A leucine on one of the target's helices sits at the heart of this site, with alanines, a proline and other leucines forming a mostly nonpolar surface around it. The target is a DUF4326 domain-containing protein from Frankiaceae, possibly just one domain of it, and the binder is a nanobody of 124 residues.

Target: MNPADLEVLTRIDHGETVVVRLPPLYQPYGPFLRHLKDIGRLVRIDRQTLWGNPFPLRRGATDTERAAMIARYRAWLAGDGPDERTAGTRTFSRSAVLARLPELRGKALACHCTPLACHGDVLAALTRQATL

Starting nanobody: QVKLEESGGGLVQAGGSLRLSCAASERSSRFAAVAWFRQAPGAEREFVAVIILRDGRTYYADSVKGRFTISRDNAKVTVYLQMNNLKREDTAVYFCAVQAVLLNIESEKVYVYWGQGTQVTVSS

Structure prediction before any mutation:
């Protein structure tokens, strides 16, 4: 296990929620992501799951556009606008996300965006505020 | 699925008192805050009071501050709203609600579990 993977595992073992990168589409998970999945610590947060980002970001978006999208996502989870938002054919629910957000505590949140900022950073930050 | 059950509503004369209770169908370490909201006829639902379960801190809408007290039992299963010096303006359906993570404590949109409501009617 390389030092970077060990750091992620250590943070997760201490109850921290960490964003990790998915491999490119149609490529298998590497050994580390497979391990996280096998022990129940890997959660996908793409649009195939309820954790997906309902705010589209165009290919080639600027840093400013990305920051604005993340701010919209944060505001939406904090109560701005309708509970449900549709992106493509999938509907995403604020209330569903917030009710289940404690489940993300101590998990690796897998998305394609890392190391670029993404909605996963918002989810991870909110898990630090959840209480037992 | 978590269910919340309110009780203690009823008819009371102005200046009187009522105590509302909110019981959860199950214990959950995933509750961050429990709040009361109310809705008068023809009005939007409004925040009344909240208790933060980790540390017991409480917050109140200005309209009820000094008259209402939110509290919890030691088991943190039941939350109470003691309503004193009731006024006609307090007439409403009162709802108990839960936040799973701590966000905007006054916004109904971030509360994910809700009771059915209990009627409080204050007569002159």

Every structure and outcome here is a computer prediction, with nothing measured. Numbering runs sequentially along each chain, without an antibody scheme.

That central leucine is the target's L98. At the start, the binder's CDR3 meets it with L103, V110 and V112, while binder A100 lies against target A99 and P102. Each variant is built on the best design so far, which I call the reference.

Consider A100N, which is predicted to improve binding. The alanine at this CDR3 position simply rests against target A99 and P102. Asparagine stays against the proline and hydrogen-bonds to the backbone of L98 and A99, so it plausibly gains by finding polar partners on an otherwise greasy surface. Elsewhere, binder K109 picks up target R94 and binder V112 lets go of target S95. This variant becomes the reference.

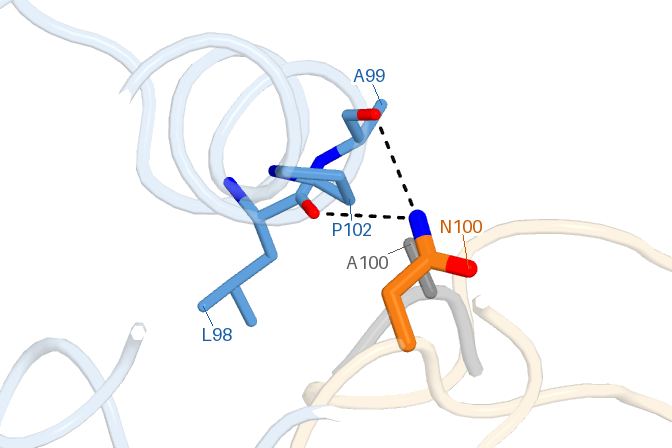
A100N beside target L98, A99 and P102, with the old side chain in gray, the new one in orange and the target's residues in blue. Each close-up shows one of several predicted models, with close polar atoms joined by dashes; the discussion ignores those that don't recur across predictions.

N100F leaves the nanobody about as good a binder in the prediction. The ring gives up the hydrogen bonds and lies against target A99 and P102, while binder R30 loses P102 and binder L103 loses target L126. Perhaps the added nonpolar surface makes up the difference, since the hydrogen bonds are evidently replaceable. The reference keeps N100.

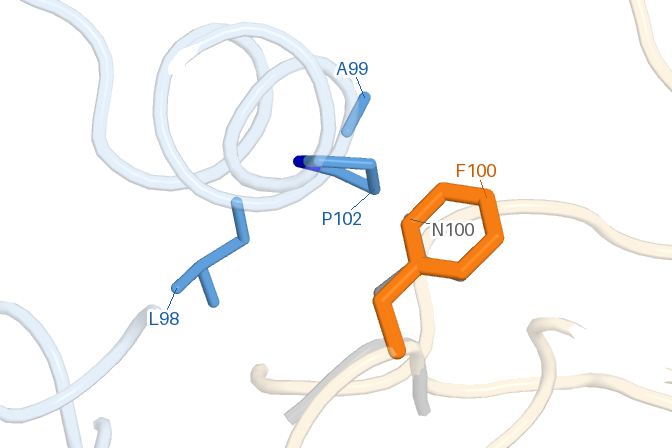
N100F with target L98, A99 and P102.

It would seem that S29T/K109Y lowers the computed affinity. In CDR1, position 29 goes from having no steady contact to brushing target L132. In CDR3, K109 lies against target G79 and R94, and the tyrosine trades those contacts for a hydrogen bond from its own backbone to R94. The trade may be a poor one, but I cannot separate the two changes, and neither is kept.

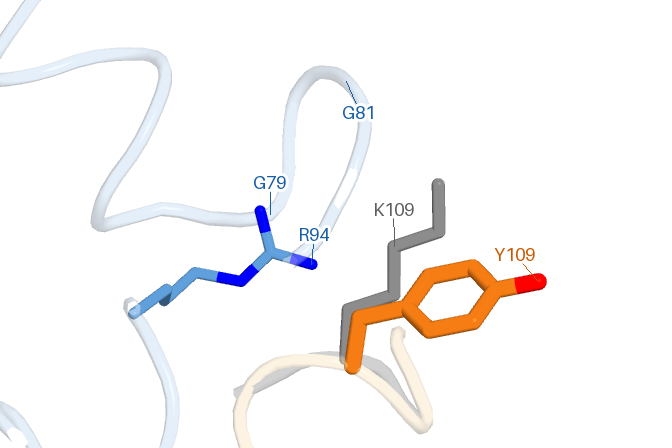
K109Y with target G79, G81 and R94.

Of the reference and the S107G variant, the reference is by far the better predicted binder. S107, in CDR3, only grazes target A78 and G79, yet with glycine there the binder cannot be placed reliably. So slight a contact does not explain the loss. Glycine may make the loop too flexible to hold its shape. The serine stays.

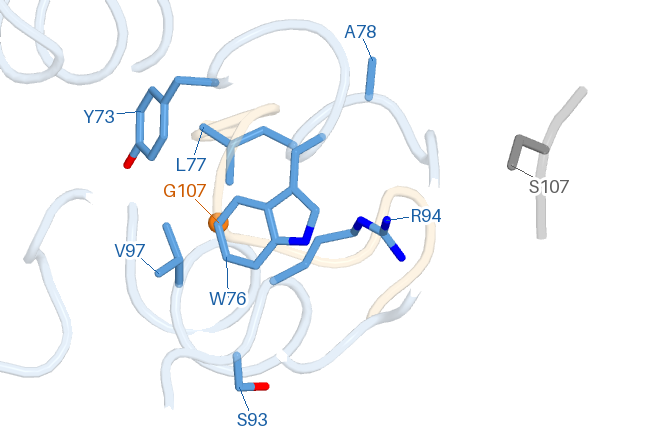
S107G laid onto the reference's pose, with target residues including L77, A78 and R94.

For S29D/V110F, modelled affinity is far below that of the reference. S29 has no steady partner, whereas V110 sits against target A78 and L98, and the variant has no dependable binding mode. I suspect the phenylalanine is too big for the valine's place, though the new charge at 29 could contribute. Both changes are dropped.

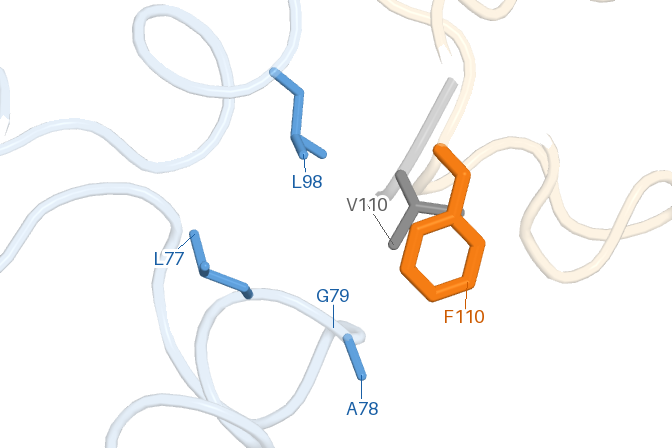
V110F with target L77, A78, G79 and L98.

Take V112R, which is expected to worsen binding greatly. The valine, in CDR3, lies against target L98 and A99, and with arginine no convincing complex emerges. A long, charged side chain is probably hard to accommodate against this nonpolar stretch of helix. The reference keeps its valine.

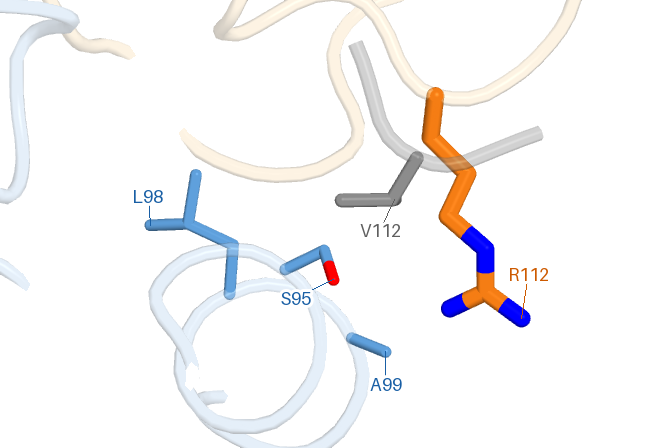
V112R with target S95, L98 and A99.

N100V/V110I makes the nanobody a weaker predicted binder. V100 retains target P102 but cannot make the asparagine's hydrogen bonds. I110 meets the same A78 and L98 as the valine did, while binder L103 comes away from target A78 and L126. Valine may offer too little in return for the lost bonds, or the larger isoleucine may displace the loop. The pair is set aside.

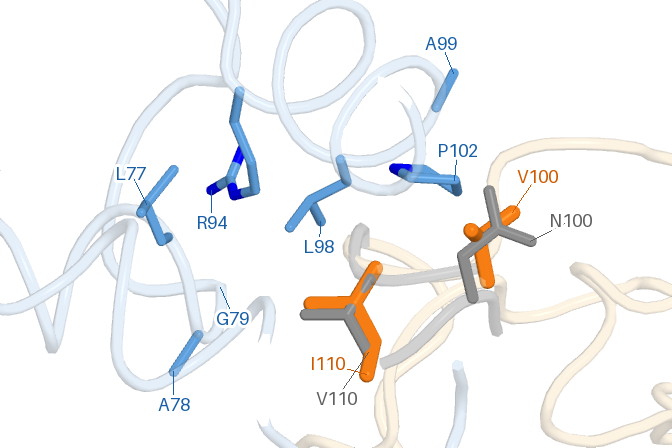
N100V/V110I with target residues including A78, L98, A99 and P102.

R54N/V110T appears to raise the computed affinity a great deal. In CDR2, R54 only skims target T131, and the asparagine skims A130 as well. T110 keeps the valine's contacts with A78 and L98, with much the same shape but a hydroxyl in place of a methyl.

The larger differences are elsewhere in CDR3. Binder L103 gains target L77 and binder N104 hydrogen-bonds to the backbone of A78, while N100 loses its bond to L98 and K109 leaves R94. My reading is that the loop settles better against the helix bearing A78, though either change could be responsible. Both go into the new reference.

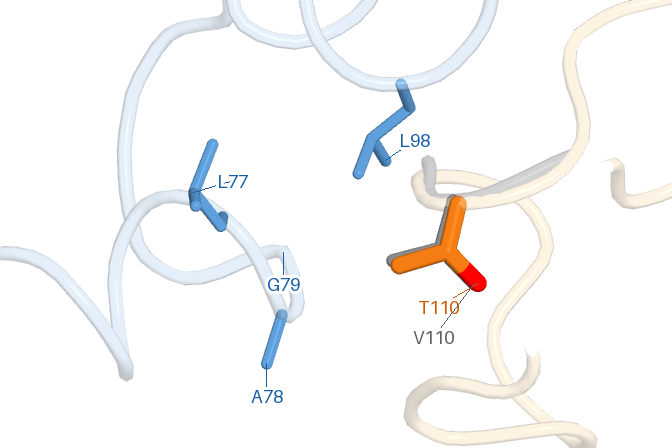
V110T with target L77, A78, G79 and L98.

Between the reference and S107M, the prediction strongly favors the reference. The serine lightly touches target A78, and methionine does little more, grazing A78 and G79. Binder K109 even gains a hydrogen bond to the backbone of target G81 and recovers R94, so the contacts do not account for the drop. Taken with the glycine result, it suggests that a small polar side chain matters here. Methionine is not kept.

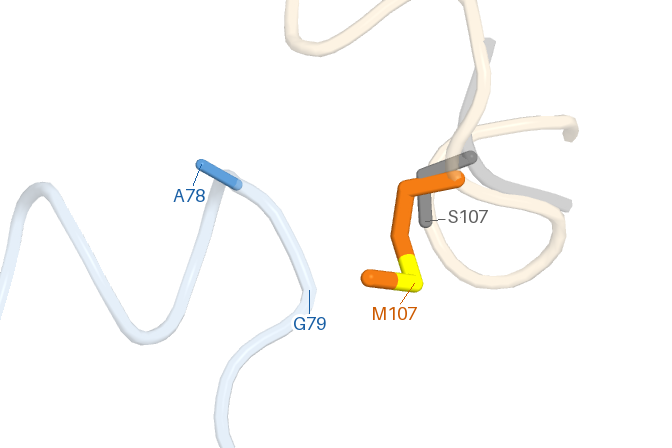
S107M with target A78 and G79.

With L53W, expected affinity is lower than in the reference. This CDR2 leucine has no steady contact with the target, and tryptophan just reaches L132, the target's terminal residue. The large ring gains almost nothing at the interface, and the contacts leave its cost unexplained. L53 remains.

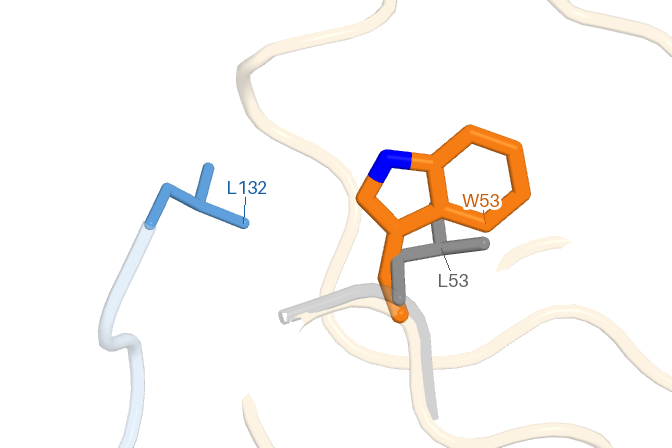
L53W with target L132.

Consider L102I/Y113F, which tends to leave predicted binding alone. Both positions are in CDR3 but on the fringe of the interface. L102 brushes target L126, Q129 and A130, and isoleucine still brushes L126 and Q129. Y113 has a faint contact with A99 that phenylalanine does not hold. These conservative changes seem to have little to disturb, and the reference is unchanged.

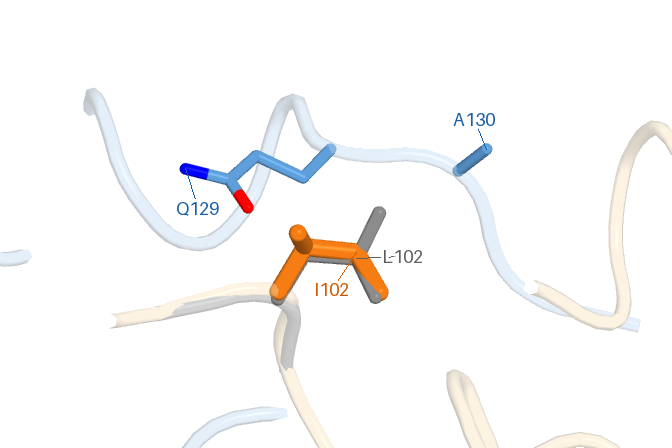
L102I with target Q129 and A130.

L103Q/K109G leaves the nanobody a far weaker binder in the prediction. L103 lies against target L77, A78 and L126, K109 lies against G79, and the variant finds no reliable position on the target. A polar amide is a likely misfit among those leucines, but the change at 109 also removes a contact and may loosen the loop. Neither goes forward.

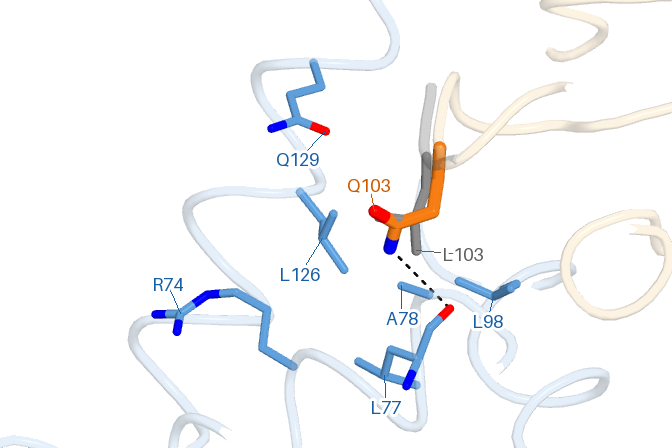
L103Q with target residues including L77, A78, L98 and L126.

It would seem that R30Y leaves modelled affinity about where it was. Arginine and tyrosine at this CDR1 position both rest against target P102. Either an aliphatic stalk or an aromatic ring can cover a proline, so the positive charge looks dispensable in this background. R30 stays in the reference.

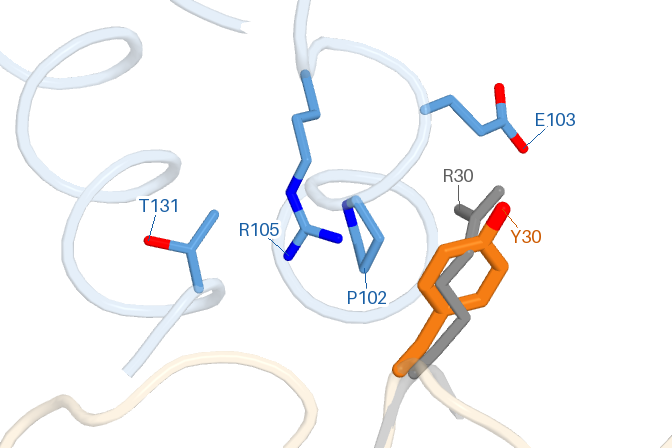
R30Y with target P102, E103, R105 and T131.

Of the reference and L103I/S107N, the variant is the better predicted binder. I103 keeps the leucine's contacts with target L77, A78 and L126 and adds L98, so it spans the nonpolar patch between the helices. N107 turns the serine's glancing contact with A78 into a hydrogen bond to its backbone. Each change makes chemical sense, although their shares of the gain are unknown. This becomes the reference.

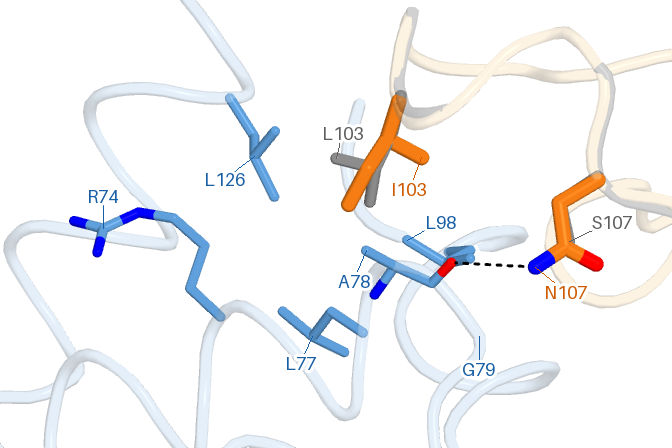
L103I/S107N with target residues including L77, A78, L98 and L126.

For D55N/V101E, computed affinity falls far short of the reference. In CDR2, position 55 goes from no steady contact to a light touch on target L132, which binder N54 now also meets. In CDR3, V101 sits against target L101 and P102. Glutamate keeps L101 and forms a salt bridge with target R105, but loses the proline, and binder V112 loses S95. The salt bridge may not repay the cost of putting a charge on a nonpolar surface, though D55N could share the blame. Both are discarded.

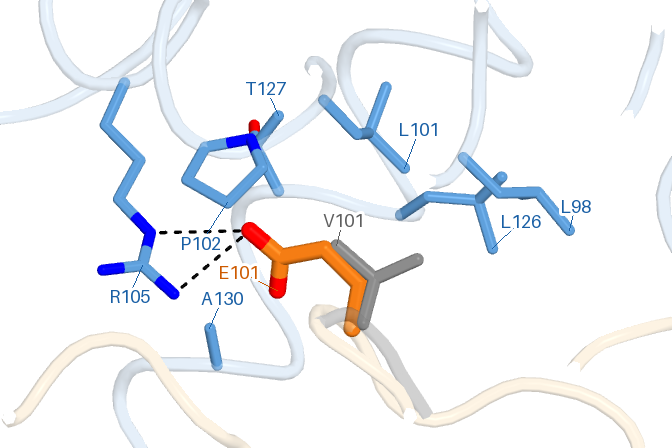
V101E with target residues including L101, P102 and R105.

Now take L102M/N107F, which is predicted to worsen binding. Methionine skims target L126 and Q129 just as the leucine does. Phenylalanine gives up the hydrogen bond from N107 to the backbone of A78 and leans on G79 instead. That loss is the likelier cause and fits a preference for a small polar residue at 107, but it is not tested alone here. The reference stands.

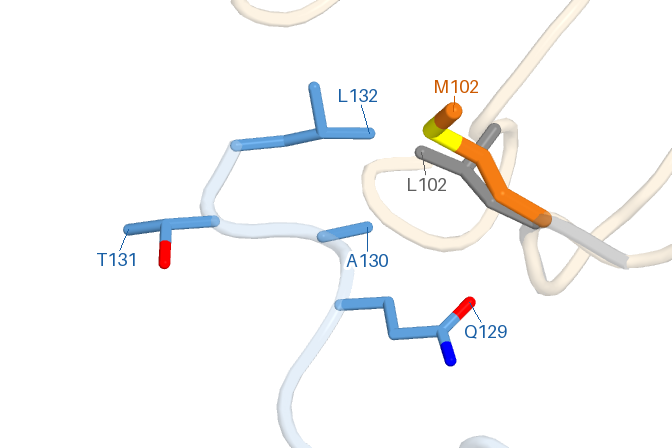
L102M with target Q129, A130, T131 and L132.

I103W/V112L makes the nanobody a much weaker predicted binder. I103 contacts target L77, A78, L98 and L126, and V112 contacts S95, L98 and A99. With both enlarged, no trustworthy complex is found. The replacements are still hydrophobic, so I suspect crowding at one or both positions. Neither is kept.

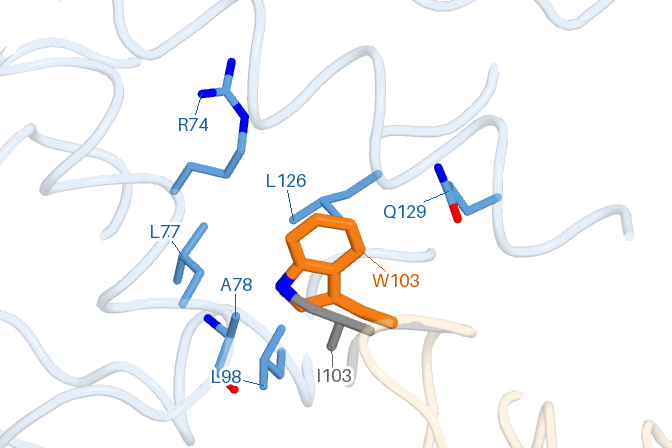
I103W with target residues including L77, A78, L98 and L126.

The best design overall is therefore the L103I/S107N variant, which carries R54N/A100N/L103I/S107N/V110T relative to the start. It is predicted to bind far better than the starting nanobody, and its interface is modelled with confidence.

Final nanobody: QVKLEESGGGLVQAGGSLRLSCAASERSSRFAAVAWFRQAPGAEREFVAVIILNDGRTYYADSVKGRFTISRDNAKVTVYLQMNNLKREDTAVYFCAVQNVLINIENEKTYVYWGQGTQVTVSS

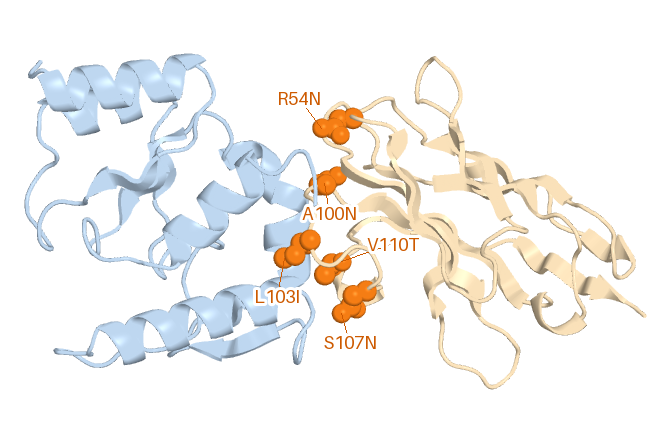
The whole final complex, with the target in pale blue, the binder in pale orange and the side chains that differ from the start as orange spheres.

What the predictions favor against this target is a CDR3 that covers the nonpolar surface around L98 with compact side chains. Binder I103 spans target L77, A78, L98 and L126, V101 covers L101 and P102, and V112 lies along S95, L98 and A99. These positions appear to want modest, branched hydrophobic residues, while 110, against A78 and L98, suits something the size of threonine or valine.

Around that core, the predictions favor short polar side chains near exposed target backbone. In the final design, binder N100 hydrogen-bonds to A99, N104 and N107 to A78, and N54 to A130, although phenylalanine does about as well at 100. At the edges, binder K109 rests on target G79, and binder R30 covers P102 and forms a salt bridge with target E103. Positions 30, 102 and 113 allow some variation.

The predictions argue most directly against arginine at 112, glycine or methionine at 107, and tryptophan at 53. From paired changes, and so less certainly, they also discourage charge at 101, a polar residue at 103, loss of the lysine at 109, and added bulk at 103, 107, 110 or 112.